The starting design was a 68-residue minibinder with a short strand and three helices, set against a DUF1036 domain-containing protein from an unclassified Okeania.

Target sequence: MFKFNFVARLTAITLLATTSIPLISLPAHAKVRGLKVCNDSHERVSVALAKKSGNSWVSSGWWNIDPGDCKKLIDGKVKNRTYGIYARGLRGGVWPRNKPLCVENSRFEYHYADSSCAYGKWVRFNIIRPGKMKYTYRLTPRR

Starting binder sequence: YRVVEEKFSDREMERIVRRLLRYIERRRGISLRGIDPDEVLDEDLSEEDEALLDELQDEAWRRRRRRQ

All structures and effects described here were computed, and none was confirmed by experiment.

Binder residues 2 to 6 paired with a target strand through backbone hydrogen bonds to Thr136, Arg138 and Thr140. The binder's helices lay against target loops around Arg33, Lys79, Lys132 and Met133, and along the target's N-terminal stretch. Each variant was compared with its parent, the best design up to that point.

The first variant, with glutamine in place of Glu6, leucine in place of Ile16 and methionine in place of Glu50, was predicted to bind far less strongly. It could not be placed reliably on the target. In the parent, Glu6 and Glu50 had formed salt bridges with target Arg138 and Arg33, and Ile16 had rested on Met133. Losing both charges may have been costly, but the edits were not separated.

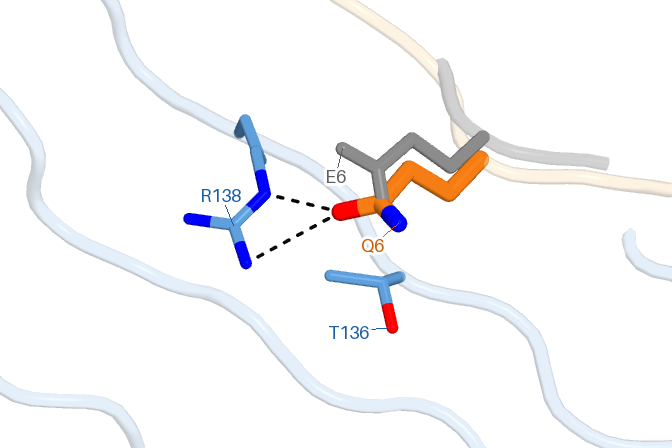
Glutamine in place of Glu6 near target Thr136 and Arg138, with the old side chain gray, the new one orange and target residues blue. Each close-up shows one of several predicted models, with close polar atoms joined by dashes; a bond that most other predictions lack is treated as absent in the text.

Introduced together, glycine in place of Tyr1, phenylalanine in place of Ile35 and leucine in place of Glu43 produced a predicted gain in binding. Gly1 kept the backbone hydrogen bond to target Val94 but gave up tyrosine's packing on Gly93, Trp95, Pro141 and Arg143. Phe35 lost isoleucine's contacts with the target's N-terminal stretch. Leu43 traded contacts with Val7 and Arg33 for a backbone hydrogen bond to Lys77, and binder Leu41 newly reached Lys77 and Met133. No single edit could be credited, and all three passed into the new parent.

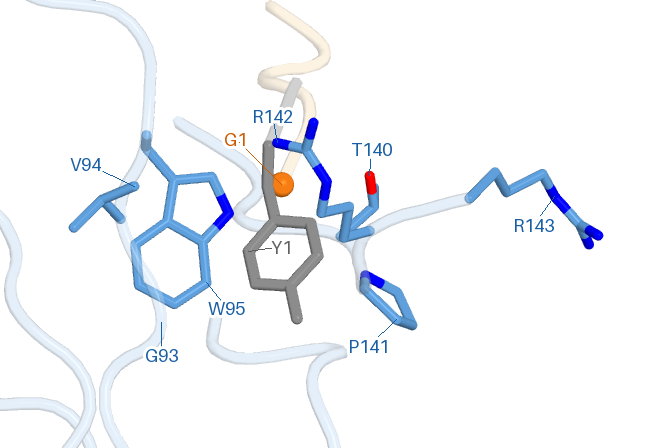
Glycine in place of Tyr1, with target Gly93, Val94, Trp95, Pro141 and Arg143.

Tyrosine in place of Lys7, aspartate in place of Met13 and glutamate in place of Asp54 lowered predicted affinity sharply. Tyr7 still lay on target Tyr135 but lacked lysine's hydrogen bond to the Arg129 backbone. Asp13 stayed against Met133 but left Lys132, and Glu54 lost the salt bridge to Lys134. The binder shifted, and any of these changes could have contributed.

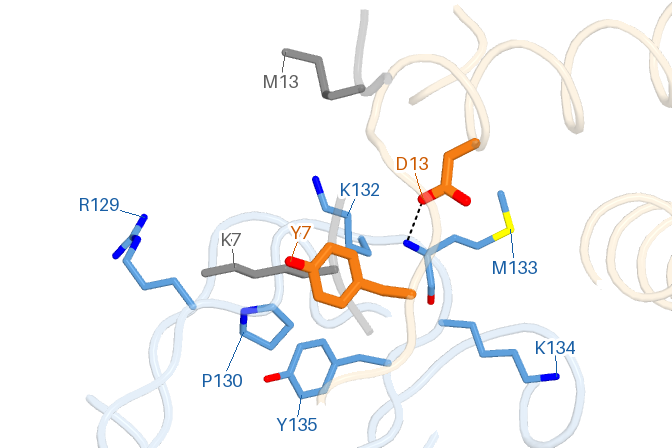
Tyrosine in place of Lys7 and aspartate in place of Met13, near target Arg129, Lys132, Met133 and Tyr135.

The prediction for lysine in place of Leu21, in the first helix, was a gain. Neither side chain touched the target consistently in this comparison, so the effect was presumably indirect. Binder Asp42 gained a salt bridge to target Lys132, and Asp54 and Gln57 engaged Val32, while the bridges from Asp10 to Lys132 and Asp38 to Lys79 disappeared. This variant became the parent.

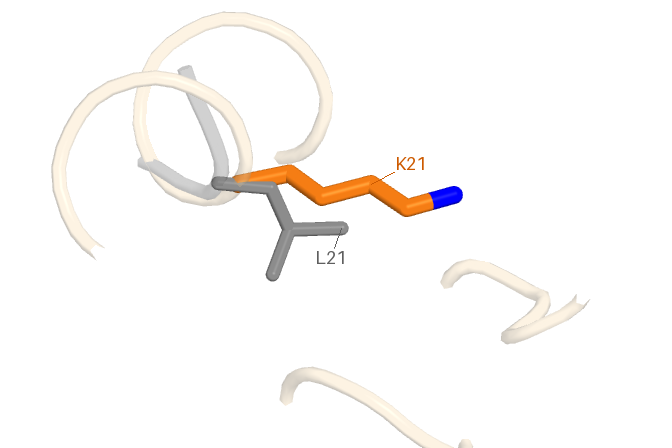
Lysine in place of Leu21, with the earlier binder overlaid on the new pose and no target residue close enough to draw.

The variant with arginine in place of Lys7 was expected to bind less strongly. Arginine kept the positive charge, the hydrogen bond to the target's Arg129 backbone and the packing on Tyr135. The contacts therefore did not explain the loss.

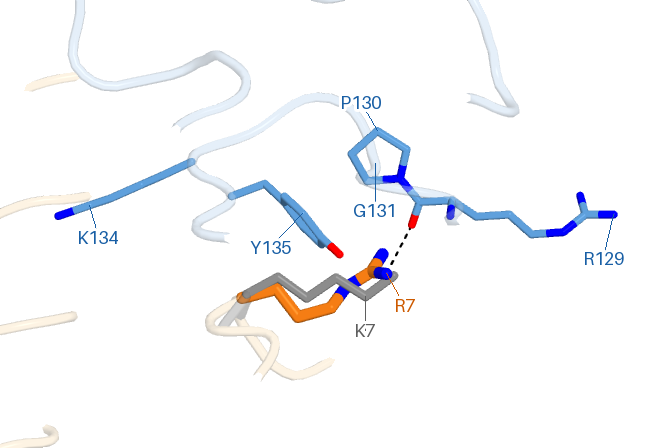
Arginine in place of Lys7, beside target Arg129 and Tyr135.

Introduced into the parent, phenylalanine in place of Leu52 produced a loss in modelled binding. Neither residue had a lasting contact with the target. Binder Gln57 came off target Val32 while Asp58 gained a salt bridge to Lys134, so the larger ring may have nudged the third helix.

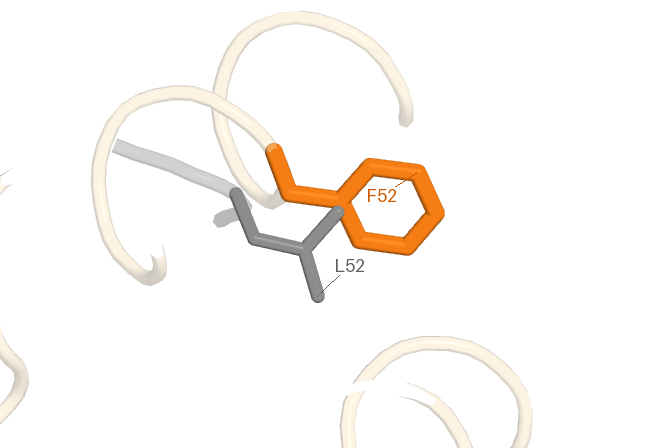
Phenylalanine in place of Leu52, with no target residue within drawing range.

Tyrosine in place of Leu53 cut the expected affinity severely. Leucine had packed from the third helix against target Arg33, whose side chain offers a nonpolar stem. The variant had no dependable binding position, perhaps because a long, rigid ring did not fit that space.

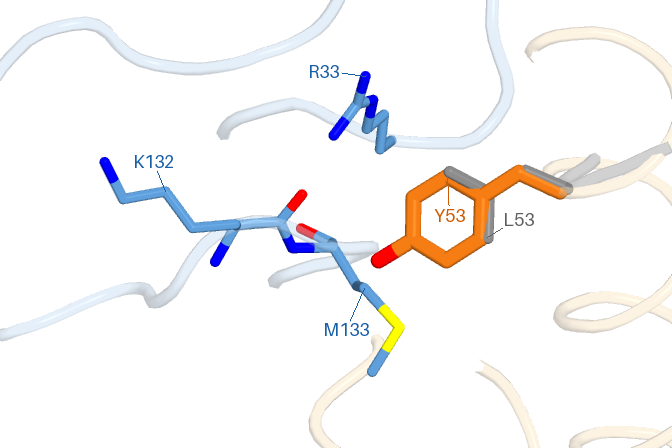
Tyrosine in place of Leu53, overlaid on the parent's pose near target Arg33, Lys132 and Met133.

For arginine in place of Val3, the computed result was a large loss. Valine, which favors strands, had nestled against the rings of target Trp95 and Tyr137. A long, charged side chain plausibly suited that hydrophobic patch poorly, and no convincing complex emerged.

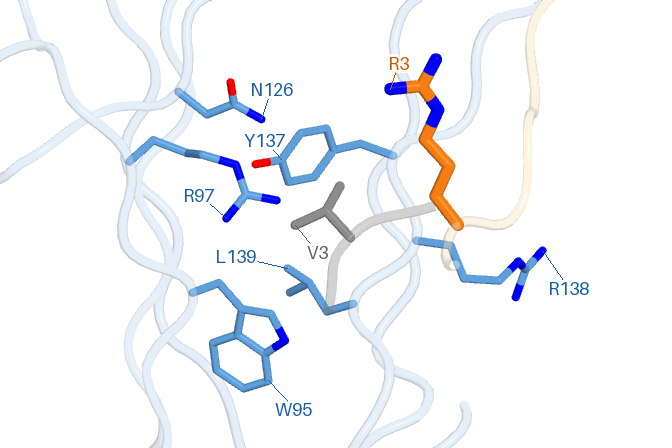
Arginine in place of Val3, overlaid on the parent's pose by target Trp95 and Tyr137.

The variant with leucine in place of Trp61 was predicted to bind more strongly. Tryptophan, in the third helix, had only grazed target Lys134, whereas leucine packed against it. The smaller side chain may have fitted better along the lysine's hydrocarbon stem. The edit was carried forward.

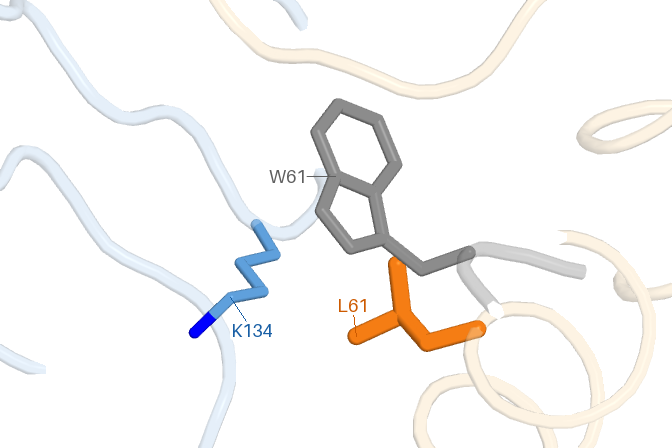
Leucine in place of Trp61, next to target Lys134.

Together, glycine in place of Arg19, glutamate in place of Asp38 and lysine in place of Leu53 produced a large loss in predicted binding. Position 19 stayed off the target, and position 38 went from brushing target Lys132 to brushing Arg81. Lys53 left Arg33 for Met133 and the Lys132 backbone. As the binder moved, its Lys7 lost the bond to Arg129. Charge repulsion near Arg33 and a helix loosened by glycine were both possible causes.

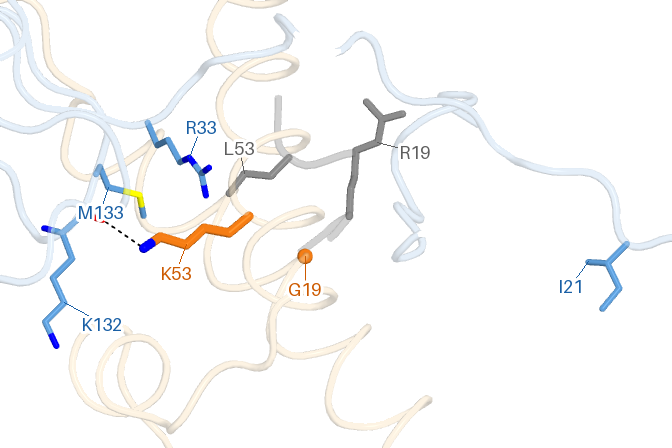
Lysine in place of Leu53 and glycine in place of Arg19, with target Ile21, Arg33, Lys132 and Met133.

Glutamate in place of Val4 lowered the modelled affinity. The backbone pairing with target Arg138 survived and glutamate added packing on Thr140, so the contacts gave no clear reason. Glutamate's weaker preference for strands may have mattered.

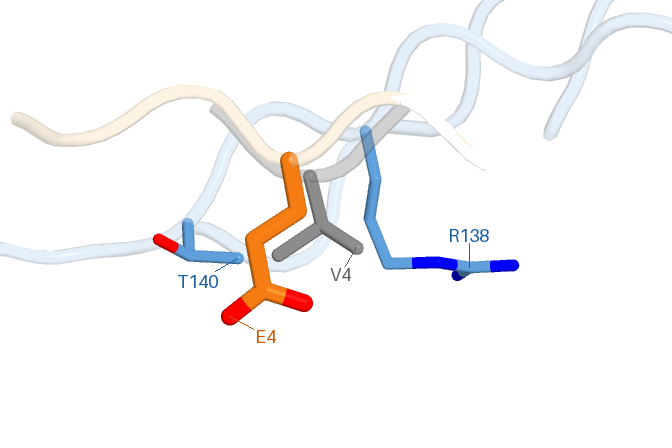
Glutamate in place of Val4, beside target Arg138 and Thr140.

The prediction for proline in place of Val3 was a steep loss. Proline still packed on target Trp95 and Tyr137, but the binder shifted and its Arg2 lost backbone hydrogen bonds with Trp95 and Thr140. Proline restricts the backbone and lacks an amide hydrogen, so it likely distorted the strand. Like arginine before it, it lacked valine's combination of nonpolar surface and strand-friendly shape.

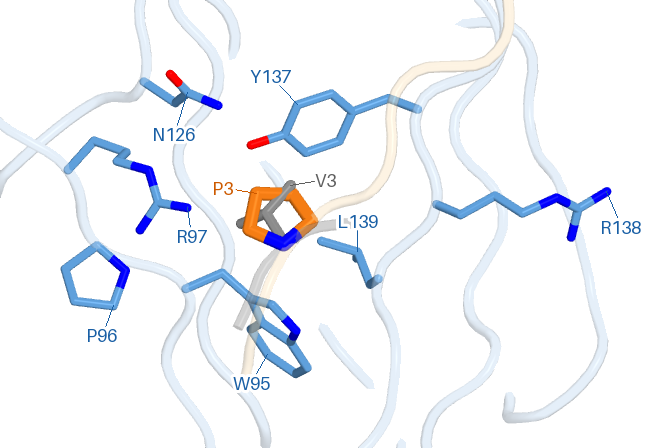
Proline in place of Val3, against target Trp95 and Tyr137.

The variant with isoleucine in place of Lys7 was computed to bind much less strongly. No trustworthy arrangement was found for it. Isoleucine's side chain could not donate a hydrogen bond to the target's Arg129 backbone. Since arginine had kept that bond and still fallen short, lysine's particular length and shape seemed to matter too.

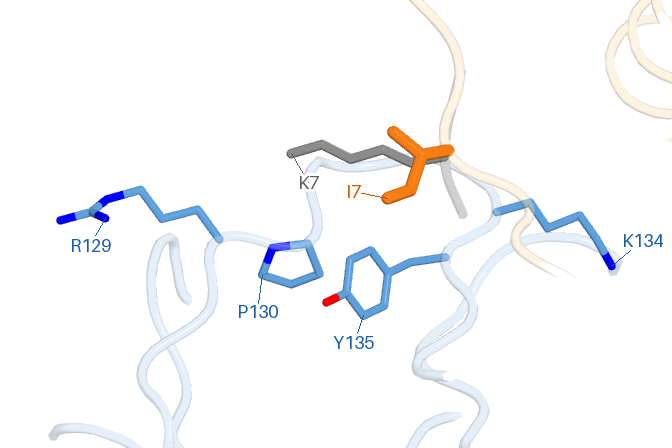
Isoleucine in place of Lys7, overlaid on the parent's pose near target Arg129 and Tyr135.

Introduced into the parent, methionine in place of Arg19 produced essentially no change in predicted binding. Both residues suit a helix, and neither held a contact with the target. The parent kept its arginine.

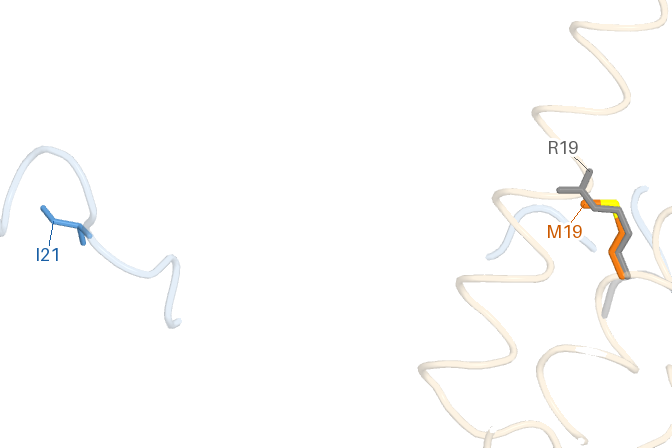
Methionine in place of Arg19, with target Ile21.

Leucine in place of Glu5, methionine in place of Ala51 and methionine in place of Leu61 greatly lowered the expected affinity. The variant's position on the target was left uncertain. Glu5 had hydrogen bonded to target Tyr135, which leucine's side chain cannot do. Leu61 had packed on Lys134, and Ala51 had made no regular contact. The loss could not be assigned to one edit.

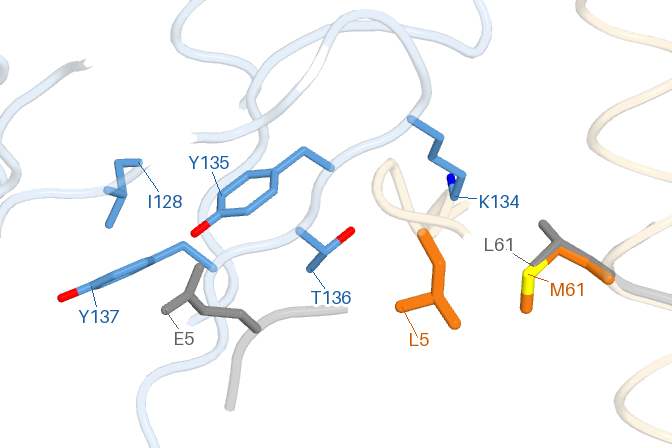
Leucine in place of Glu5 and methionine in place of Leu61, overlaid on the parent's pose near target Lys134 and Tyr135.

For tyrosine in place of Glu5, the computed outcome was a large loss. Glutamate had both packed on target Tyr135 and hydrogen bonded to it, and this variant found no reliable fit. Neither leucine nor tyrosine carries a carboxylate, which suggested that the acidic group mattered here.

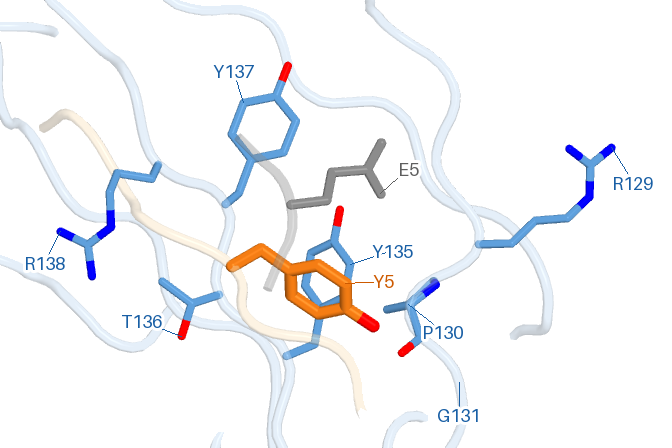
Tyrosine in place of Glu5, overlaid on the parent's pose near target Tyr135 and Tyr137.

The variant with tyrosine in place of Glu6 was predicted to bind far less strongly. It kept the backbone pairing with target Thr136 and still lay on Arg138, but the salt bridge was gone. The binder shifted, and its Glu50 and Asp54 came off target Lys31. Together with the earlier glutamine variant, this pointed to a need for negative charge opposite Arg138.

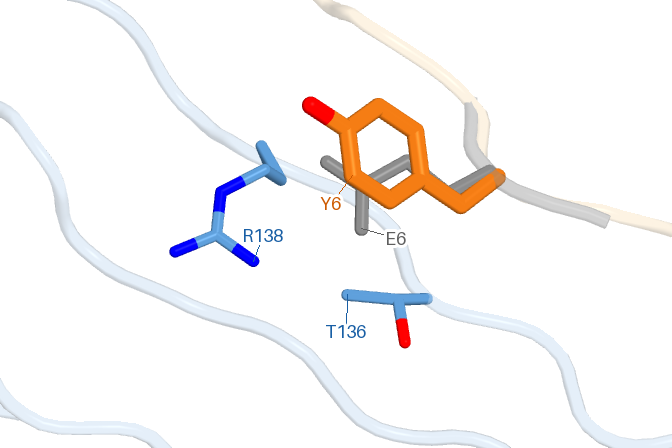
Tyrosine in place of Glu6, beside target Thr136 and Arg138.

The best design overall carried Gly1, Lys21, Phe35, Leu43 and Leu61. Its interface was modelled with confidence, and it was predicted to bind far more strongly than the start.

Final binder sequence: GRVVEEKFSDREMERIVRRLKRYIERRRGISLRGFDPDEVLDLDLSEEDEALLDELQDEALRRRRRRQ

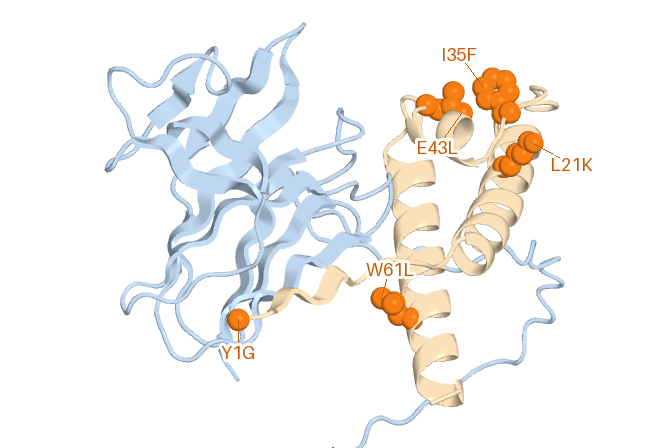
The final complex, with the target pale blue, the binder pale orange and side chains that differ from the start as orange spheres.

The predictions favored a binder with an undistorted strand paired along target Thr136 to Thr140. On that strand they favored a small hydrophobic Val3 against Trp95 and Tyr137, valine over glutamate at position 4, Glu5 to bond with Tyr135, and Glu6 to pair with Arg138. Just beyond it, lysine was the best residue tried at position 7 for reaching the Arg129 backbone.

On the helices, the predictions favored moderately sized aliphatic residues, with Leu53 on target Arg33 and Leu61 on Lys134. The best design also gathered Phe8, Met13, Ile16 and Leu41 around target Met133 and set Asp42, Glu47 and Glu50 against Lys132, Lys31 and Arg33, though none of these was tested alone. The changes to avoid were proline or arginine at position 3, loss of the acids at 5 and 6, replacement of Lys7, and bulky rings at 52, 53 and 61.